# Tuning an antibody against a bacterial DUF4258 protein

The starting design is an antibody Fv, a pair of variable domains, set against a bacterial DUF4258 domain-containing protein. Every structure here is predicted, and each verdict on binding is computed from those models rather than measured.

Target sequence: MSDKAEPLHTIRALIEQKRYRIRIHAVQHMIKEGFTEDDIVSVMQSGRILENYHEEARCLILGYVTTAASSPTPLHVLCDHSNKDAVDIVTPYIPQKPWWRTETKRGRIQ

Starting design: VH: EVKLEESGGGLVQPGGSMKLSCAASGFIENLPFMDWVRQSPEKGLEWVAEILAAQYGYATNYAESVKGRFTISRDDSRSVVYLQMNNLKPEDTGIYYCTGAQFFYWGQGTTLTVSS VL: DIVLTQSPASLAVSLGQRATISCRASESSSSSSYVTVNWFQQKAGQPPKFLIYANSRLASGVPARFSGSGSGTDFSLIIHPVEEDDTAVYFCQQNSYLPPTFGGGTKLEIK

The two are predicted to dock like this:
């Protein structure tokens, strides 16, 4: 399997054992953007690596979560897996939607 | 609330080519993943290909059974996803579904039959 | 590739009772990997419909009589109470590792 698959196996083993840490920057995103720790865990368990930063032992994971608005919402989670005892959740965030650029000066809704 | 509609299926001989289209009623640039999944009585549901959005460089992945023969592409300005299928084999026969947002949205499917 | 094996292949359940559908994950050539499963419902002549993701989380609009459980390699979809509208084929699916794979399906009939 590729290098992307190998980090996921280790990360998911730790997540299943509840061995992860939510950094303060991550908590700030959760409050501001309205997603929960359970949403982050869901993405870590079922998401797909978009970028693997081998030298930093970090990867960016993409998954989808359901919100009260009933539409699937993409969530990015930057994690640090350099510590073999726990995964650090560095920066979770909702990626910027390309479509909202269509709500510009021509009267579109943001 | 994205609606997906596939077209382009039909009857084709082994070794032939076919191009499927998937038209979306919304802006597919908001969908980081777009996929094709096929269904047949013999193999059930089988993932075929995926393509990521422009912000991820339009990266693609293919099932081993179609690699080198099929090409997935997307035109975000037209909200369409394509599946170009070459060197078709009888085992490619099935209903082809376009899906989005990691399988949250599904079209109704278009049928491909590869037969002599 | 991760192989998903569903059981039973078909199931007949009385109206109002419990239906339990199992999904077991295995690696085709090596030891097991940690996966999560999604569950889909497919009624005759329709595409699959997303029911449950991440083992147990209901998709928006799915009634609470559907539930999912399990972890590691053994997973279940539970429908209780079963209603006539639940006649369908149910598929488990994993998207934890490429390629995404589906179970063979379980046909649920209401007696």
């Amino acid at each position: 399997m590729s290098d992307k698959a190998e980090p996921l196996h280790t990360i998911r083993a730790l997540i299943e054992q509840k061995r992860y840490r939510i950094r303060i920057h991550a908590v700030q995103h959760m409050i501001k953007e309205g997603f929960t720790e359970d949403d982050i865990v869901s993405v870590m368990q079922s998401g797909r690596i978009l970028e693997n930063y081998h030298e930093e032992a970090r990867c960016l994971i993409l998954g989808y979560v359901t919100t009260a608005a009933s539409s699937p919402t993409p969530l990015h989670v930057l994690c640090d897996h350099s510590n073999k005892d726990a995964v650090d959740i560095v920066t979770p965030y909702i990626p910027q939607k390309p479509w909202w650029r269509t709500e510009t000066k021509r009267g579109r809704i943001q | 609330e994205v609606k997906l509609e596939e077209s382009g299926g039909g009857l084709v001989q082994p070794g032939g080519s076919m191009k499927l289209s998937c038209a979306a009623s919304g802006f597919i640039e908001n969908l980081p993943f777009m996929d094709w999944v096929r269904q047949s009585p013999e193999k059930g549901l089988e993932w075929v290909a995926e393509i990521l959005a422009a912000q991820y460089g339009y990266a693609t992945n293919y099932a081993e059974s179609v690699k080198g023969r099929f090409t997935i592409s997307r035109d975000d300005s037209r909200s369409v996803v394509y599946l170009q299928m070459n060197n078709l084999k009888p085992e490619d026969t099935g209903i082809y579904y376009c899906t989005g947002a990691q399988f949250f949205y599904w079209g109704q499917g278009t049928t491909l039959t590869v037969s002599s | 590739d991760i192989v998903l094996t569903q059981s039973p292949a078909s199931l007949a359940v009385s109206l109002g009772q419990r239906a339990t559908i199992s999904c077991r994950a295995s690696e085709s050539s090596s030891s097991s990997s940690y996966v999560t499963v999604n569950w889909f419902q497919q009624k005759a002549g329709q595409p699959p419909k997303f029911l449950i993701y991440a083992n147990s989380r209901l998709a928006s609009g799915v009634p609470a009589r559907f539930s999912g459980s399990g972890s590691g390699t053994d997973f279940s979809l539970i429908i209780h109470p079963v209603e006539e509208d639940d006649t369908a084929v149910y598929f488990c699916q994993q998207n934890s590792y490429l390629p995404p794979t589906f179970g063979g399906g379980t046909k649920l009939e209401i007696k």

Numbering runs sequentially along each chain, without a standard antibody scheme.

Heavy-chain Pro32, Phe33 and Tyr56 cover a strand surface formed by target Arg48, Leu50, Leu62, Tyr64 and His76, and heavy-chain Glu50 makes a salt bridge with Arg48. CDR-H3 rests on target Tyr64 and Pro72. The light chain reaches the helices, where its Tyr34 lies against target Ala13 and Glu16 and its Arg57 pairs with target Asp39.

Each round mutates the baseline, the best design so far, and is compared with it.

## Round 1: heavy-chain phenylalanine 104 to tryptophan; light-chain arginine 57 to lysine, tyrosine 97 to glutamate, proline 100 to leucine

What follows from changing both chains at once?

Prediction: The calculation rates the set about level, so the baseline stays. Heavy-chain Trp104 adds target Tyr64 to its Pro72 contact. Light-chain Lys57 retains target Ser42 but loses arginine's salt bridge to Asp39 and hydrogen bond to the Asp38 backbone. Gain and loss may cancel; the other two positions contribute little contact.

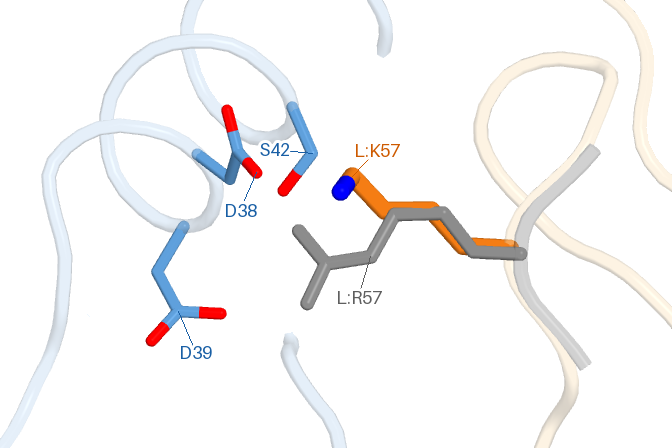
Light-chain arginine 57 to lysine beside target Asp38, Asp39 and Ser42, with the old side chain gray, the new one orange and the target blue. These views use one predicted model apiece and draw its polar contacts as dashes; the description keeps to bonds found in a majority of the models.

## Round 2: heavy-chain glutamate 50 to tyrosine; light-chain tyrosine 34 to phenylalanine, tyrosine 53 to aspartate, leucine 98 to tyrosine

How does reshuffling the aromatic residues fare?

Prediction: It is strongly disfavored by the calculation, and no reliable binding arrangement emerges. Heavy-chain Tyr50 cannot form glutamate's salt bridge to target Arg48, and light-chain Asp53 lacks the ring that lay against target Thr66. Both are plausible costs, but neither is isolated.

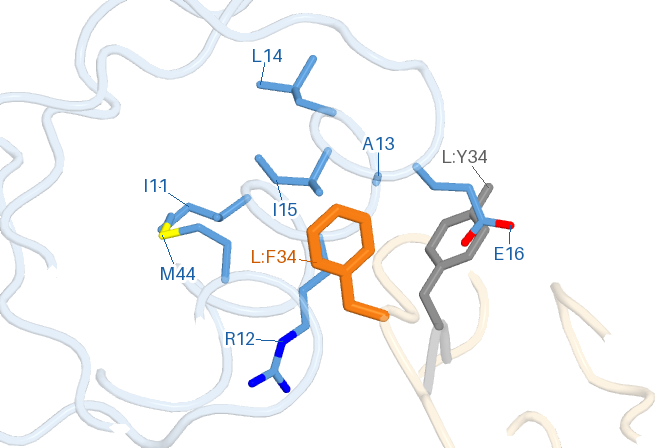
Light-chain tyrosine 34 to phenylalanine, laid onto the earlier pose near target Arg12, Ala13 and Glu16.

## Round 3: heavy-chain phenylalanine 104 to tryptophan

What does this CDR-H3 mutation do alone?

Prediction: The calculation favors it, and Trp104 enters the baseline. Phenylalanine rests on target Pro72, whereas the broader indole also reaches Tyr64. That extra packing probably outweighs a lost hydrogen bond between light-chain Asn95 and target Arg48.

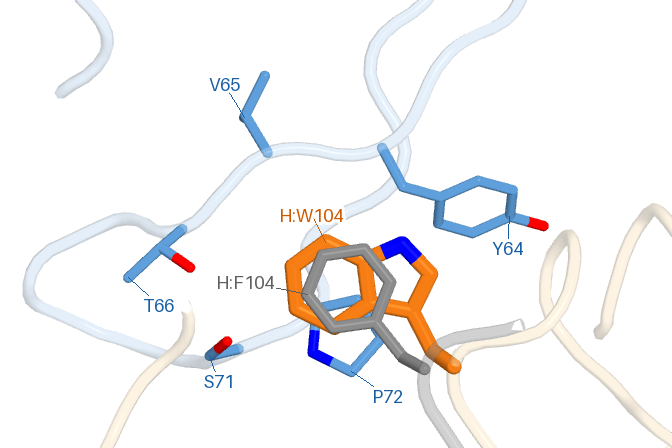
Heavy-chain phenylalanine 104 to tryptophan beside target Tyr64 and Pro72.

## Round 4: heavy-chain tryptophan 104 to tyrosine, tyrosine 105 to glycine; light-chain threonine 36 to valine, serine 96 to proline

Where do these mutations across three loops lead?

Prediction: The set is heavily disfavored, with no dependable model of the complex. Heavy-chain Gly105 removes a ring from target Pro72. Light-chain Pro96 restricts a backbone that hydrogen-bonds to target Arg12, and light-chain Val36 removes a hydroxyl beside target Gln45. The responsibility cannot be divided among the four.

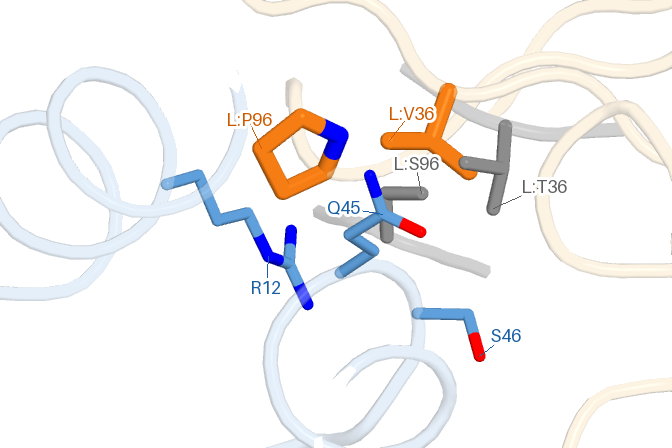
Light-chain serine 96 to proline and threonine 36 to valine near target Arg12, Gln45 and Ser46.

## Round 5: light-chain serine 32 to glutamine

Does a longer polar side chain matter in CDR-L1?

Prediction: The calculation is indifferent, and serine stays. Both residues only graze target His9, so the added length finds no firm partner.

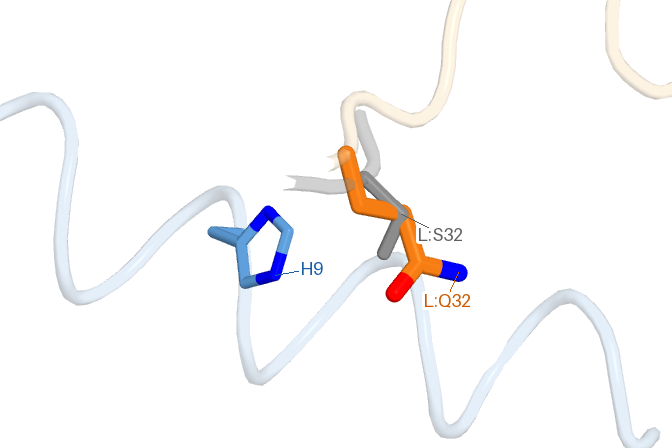
Light-chain serine 32 to glutamine near target His9.

## Round 6: heavy-chain asparagine 30 to lysine; light-chain serine 30 to glycine, serine 32 to alanine, tyrosine 53 to arginine

What comes of adding two positive charges and trimming two serines?

Prediction: This combination is disfavored by the calculation. The binder shifts, and heavy-chain Lys30 meets target Trp99, Trp100 and Ile109 in place of Lys97. Light-chain Arg53 gives up tyrosine's packing on target Val65 and Thr66 and its hydrogen bond to the Thr66 backbone. That loss may matter more than the serines, which had only faint contacts.

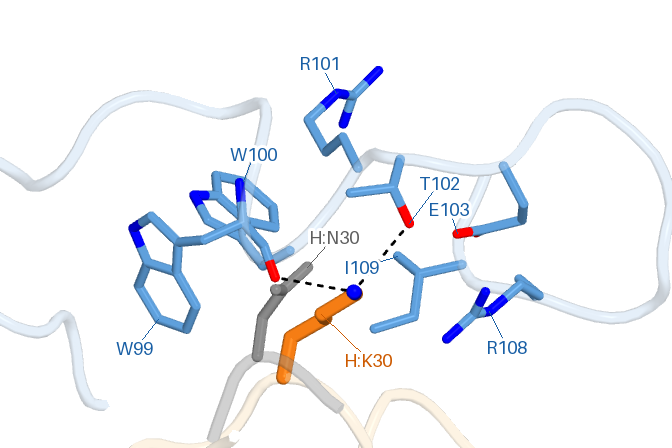
Heavy-chain asparagine 30 to lysine near target Trp99, Trp100 and Ile109.

## Round 7: heavy-chain proline 32 to leucine, phenylalanine 33 to leucine, tyrosine 58 to serine; light-chain asparagine 95 to glutamine

How does a set that reworks CDR-H1 compare?

Prediction: It is favored, and all four mutations join the baseline. In a shifted pose, heavy-chain Leu32 contacts target Leu62 and Pro74 and makes a backbone hydrogen bond to Tyr64. Heavy-chain Asn30 gains hydrogen bonds to target Tyr64 and Pro72.

Leucine supplies a backbone NH that proline lacks and may let the loop settle differently. Heavy-chain Leu33 loses most of phenylalanine's packing, and the other two positions have little or no contact. The credit belongs to the group.

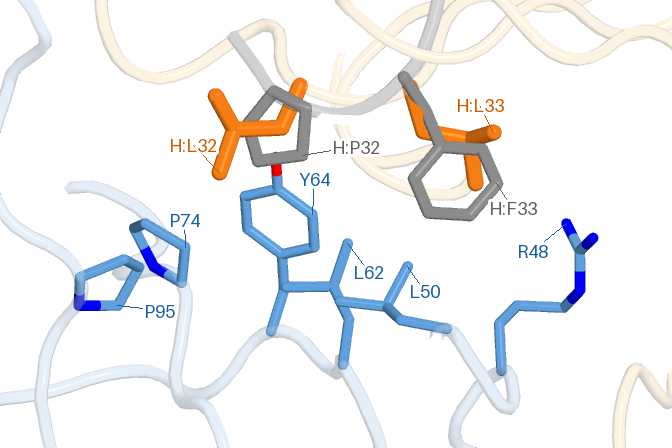
Heavy-chain proline 32 to leucine and phenylalanine 33 to leucine near target Arg48, Leu62, Tyr64 and Pro74.

## Round 8: heavy-chain leucine 31 to phenylalanine, leucine 52 to tryptophan, glutamine 55 to glutamate, alanine 101 to tyrosine

What is the effect of three added rings and an acid?

Prediction: The calculation strongly disfavors them. Heavy-chain Trp52, Glu55 and Tyr101 pick up target Arg48, Lys105 and Pro72, respectively, but the binder moves and heavy-chain Asn30 loses both hydrogen bonds. The added bulk may displace a fit worth more than the new contacts.

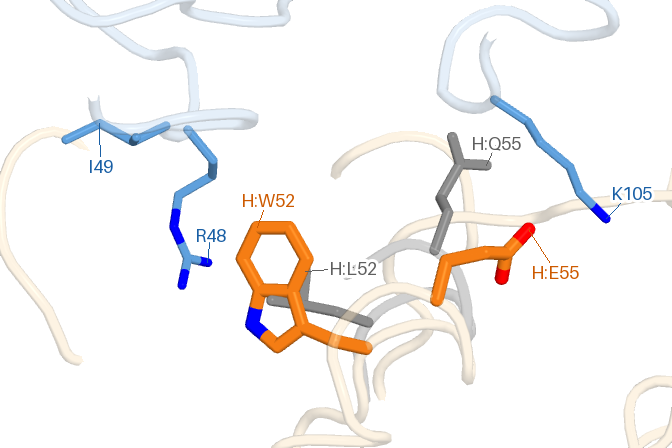
Heavy-chain glutamine 55 to glutamate and leucine 52 to tryptophan near target Arg48 and Lys105, with the old binder laid onto the new pose.

## Round 9: light-chain serine 96 to tryptophan

How does a large ring fare in CDR-L3?

Prediction: Tryptophan is disfavored by the calculation. It lies against target Arg12 and Gln45 but loses the hydrogen bonds that serine makes with both. Light-chain Arg57 also loses its salt bridge to target Asp39, suggesting that bulk here disturbs the wider light-chain fit.

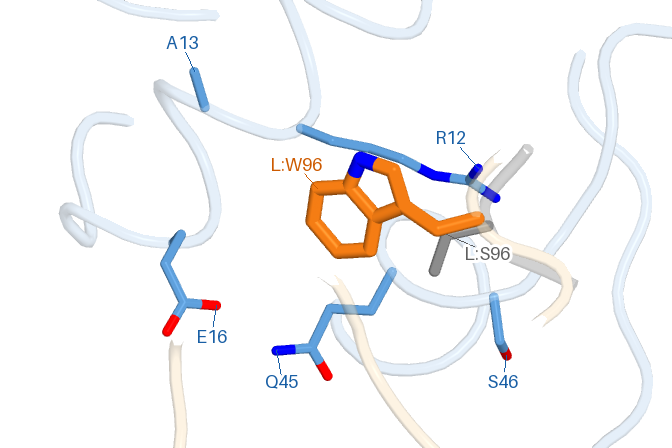
Light-chain serine 96 to tryptophan beside target Arg12 and Gln45.

## Round 10: light-chain serine 32 to aspartate

Does a negative charge here make a difference?

Prediction: The result is essentially unchanged, and serine remains. Like serine and glutamine, aspartate merely brushes target His9, as expected at the interface's rim.

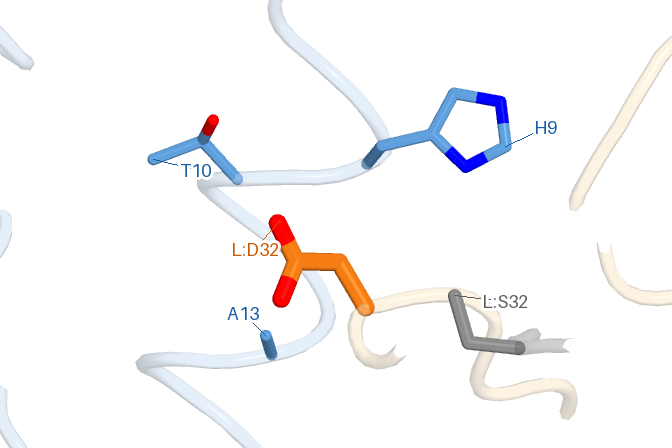
Light-chain serine 32 to aspartate near target His9, with the old binder laid onto the new pose.

## Round 11: light-chain tyrosine 34 to phenylalanine

What happens when this ring loses its hydroxyl?

Prediction: The mutation is neither favored nor disfavored, so tyrosine stays. Phenylalanine keeps target Ala13 and Glu16 while losing Arg12. The ring appears to do most of the work against this helix.

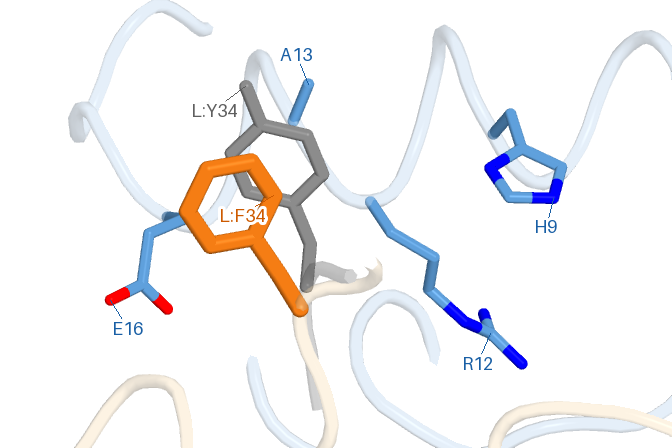
Light-chain tyrosine 34 to phenylalanine beside target Arg12, Ala13 and Glu16.

## Round 12: heavy-chain tryptophan 104 to phenylalanine

How does the original residue fare in the current baseline?

Prediction: It comes out about even, and tryptophan is retained. Phenylalanine now reaches target Tyr64 as well as Thr66 and Pro72. Covering Tyr64 seems to matter more than which ring does it.

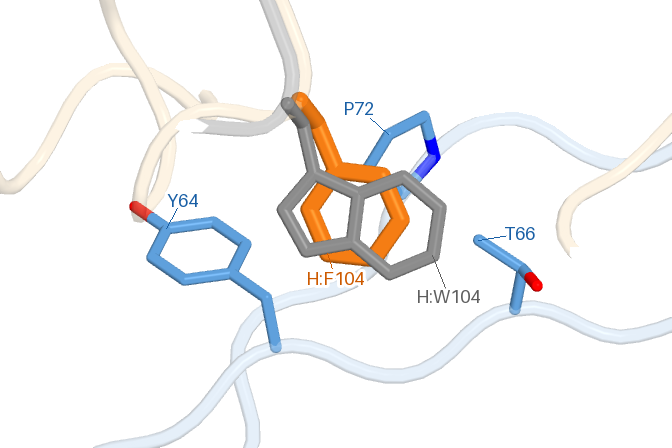
Heavy-chain tryptophan 104 to phenylalanine beside target Tyr64, Thr66 and Pro72.

## Round 13: heavy-chain glutamate 50 to tyrosine; light-chain serine 96 to histidine

What follows from placing a ring in each chain?

Prediction: The calculation disfavors the pair. Heavy-chain Tyr50 trades the salt bridge to target Arg48 for packing, although heavy-chain Asp35 takes over the charge pairing as the pose shifts. Light-chain His96 keeps both hydrogen bonds, yet light-chain contacts with target Ala13 and Asp39 are lost, as with tryptophan. Either mutation could be responsible.

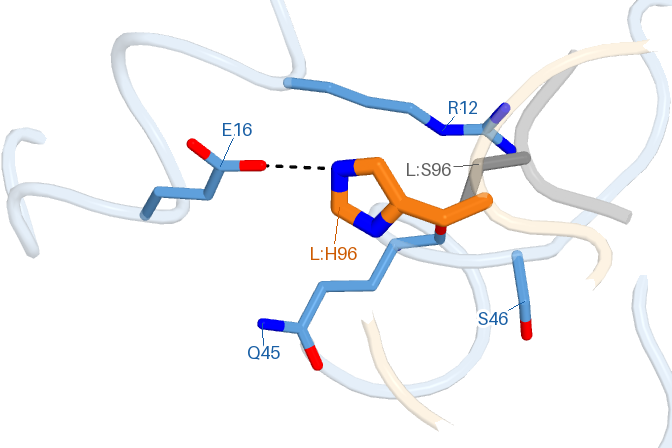
Light-chain serine 96 to histidine beside target Arg12 and Gln45.

## Round 14: heavy-chain leucine 31 to valine, tyrosine 56 to tryptophan

How do a shorter branch and a larger ring combine?

Prediction: They leave the assessment about where it was and are not kept. Heavy-chain Trp56 holds target Leu50 and His76 and adds Glu51, but loses the hydrogen bond to His76, perhaps an even trade. Heavy-chain position 31 remains peripheral.

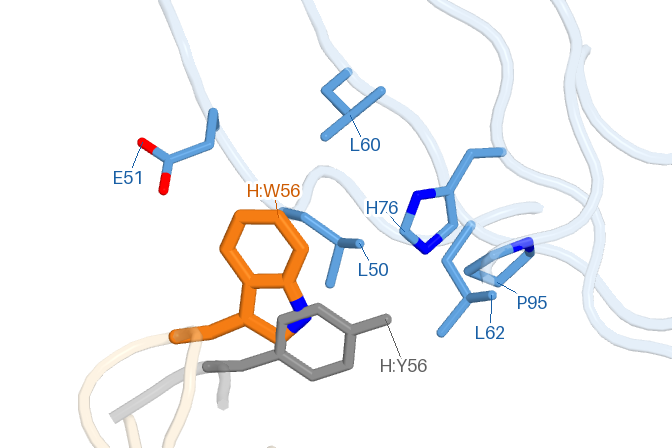
Heavy-chain tyrosine 56 to tryptophan beside target Leu50, Glu51 and His76.

## Round 15: heavy-chain glutamine 55 to asparagine

Does shortening this CDR-H2 amide matter?

Prediction: The calculation shows no clear preference, so glutamine stays. Asparagine exchanges a glancing contact with target Pro98 for packing on Trp100, which apparently adds little.

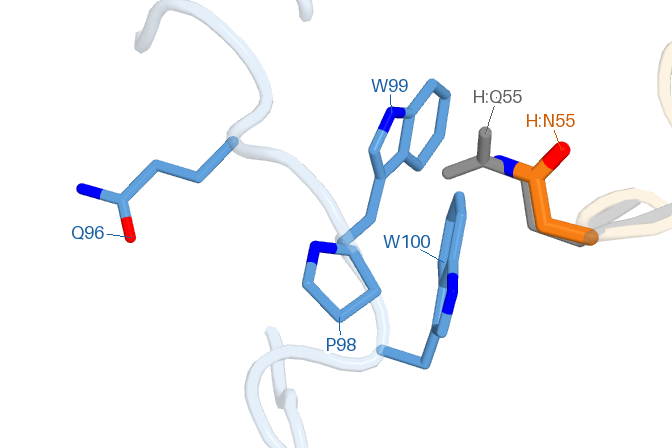
Heavy-chain glutamine 55 to asparagine near target Pro98 and Trp100.

## Round 16: heavy-chain glutamate 29 to histidine; light-chain serine 60 to valine

What comes of altering CDR-H1 and CDR-L2 together?

Prediction: The pair is neutral in the calculation, and the baseline holds. Heavy-chain His29 loosens the contact with target Lys97, while light-chain Val60 adds target Thr66 to Ser70. These effects may be small or may offset each other.

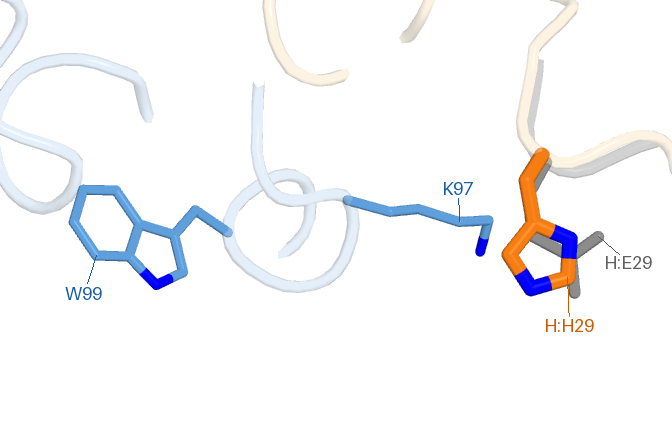
Heavy-chain glutamate 29 to histidine near target Lys97 and Trp99.

## Round 17: heavy-chain leucine 32 to proline; light-chain glutamine 95 to asparagine

What does restoring two starting residues do?

Prediction: The reversal is disfavored. Heavy-chain Pro32 loses target Pro74 and the backbone hydrogen bond to Tyr64, while light-chain position 95 has only slight contacts either way. Heavy-chain Leu32 therefore looks the likelier contributor, though it is not tested alone.

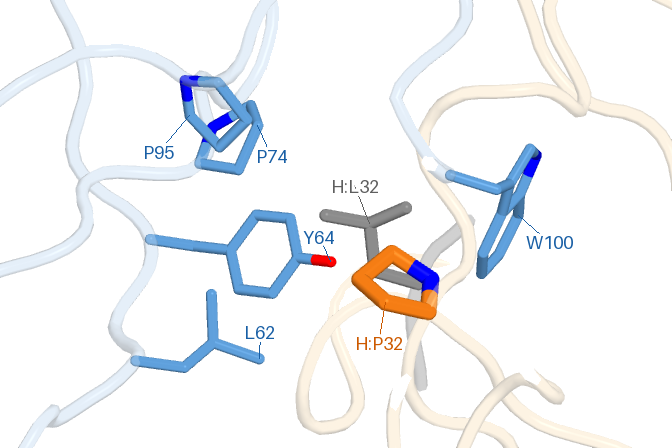
Heavy-chain leucine 32 to proline beside target Leu62, Tyr64 and Pro74.

## Round 18: heavy-chain isoleucine 28 to threonine; light-chain valine 35 to isoleucine

How do these swaps between branched residues fare?

Prediction: They are favored by the calculation and enter the baseline. Neither position contacts the target steadily, before or after. Elsewhere, heavy-chain Gln102 gains a hydrogen bond to the target Tyr64 backbone, and heavy-chain Leu52 meets target Leu50. An indirect effect on loop shape is possible, but the contacts do not establish a cause.

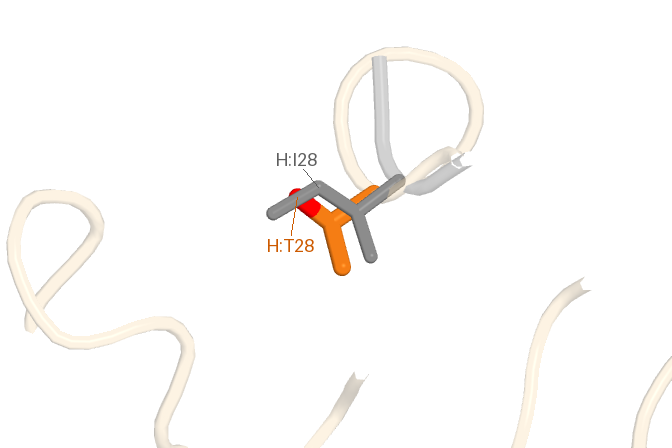
Heavy-chain isoleucine 28 to threonine, with no target residue close enough to be drawn.

## The resulting design

The best design carries the mutations of rounds 3, 7 and 18. The calculation strongly favors it over the start, and its interface is predicted with confidence.

Final design: VH: EVKLEESGGGLVQPGGSMKLSCAASGFTENLLLMDWVRQSPEKGLEWVAEILAAQYGSATNYAESVKGRFTISRDDSRSVVYLQMNNLKPEDTGIYYCTGAQFWYWGQGTTLTVSS VL: DIVLTQSPASLAVSLGQRATISCRASESSSSSSYITVNWFQQKAGQPPKFLIYANSRLASGVPARFSGSGSGTDFSLIIHPVEEDDTAVYFCQQQSYLPPTFGGGTKLEIK

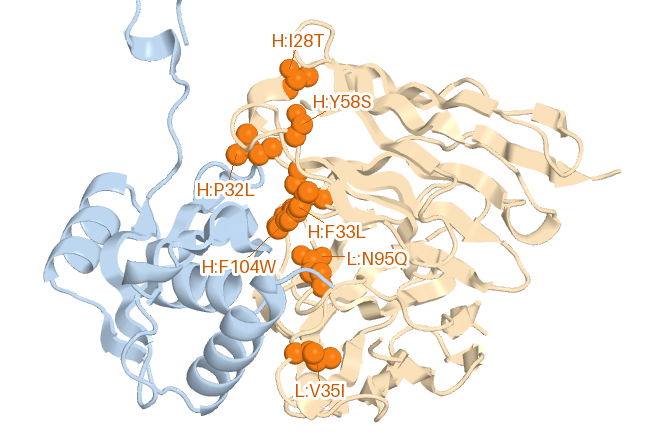
The final complex, with the target pale blue, the binder pale orange and side chains that differ from the start as orange spheres.

## What the predictions favor

The modelled interface centers on target Tyr64 and nearby Leu62, Pro72 and Pro74. The predictions favor covering them with leucine at heavy-chain 32 and aromatic rings at heavy-chain 104 and 105, while heavy-chain Asn30, Leu32 and Gln102 hydrogen-bond to Tyr64. An aromatic residue at heavy-chain 56 suits target Leu50 and His76.

Around this center, the favored designs retain charge pairs between heavy-chain Glu50 and target Arg48 and between light-chain Arg57 and target Asp39, although neither is tested alone. They also keep light-chain Tyr53 against target Thr66, a ring at light-chain 34 against target Ala13 and Glu16, and a small serine at light-chain 96 bonding to target Arg12 and Gln45.

The clearest thing to avoid is bulk at light-chain 96. Evidence from combined mutations also argues against proline at heavy-chain 32, charged replacements for light-chain Tyr53, and several new heavy-chain rings at once. Light-chain 32 tolerates varied polar residues, and new contacts around target Trp100 bring no clear predicted gain.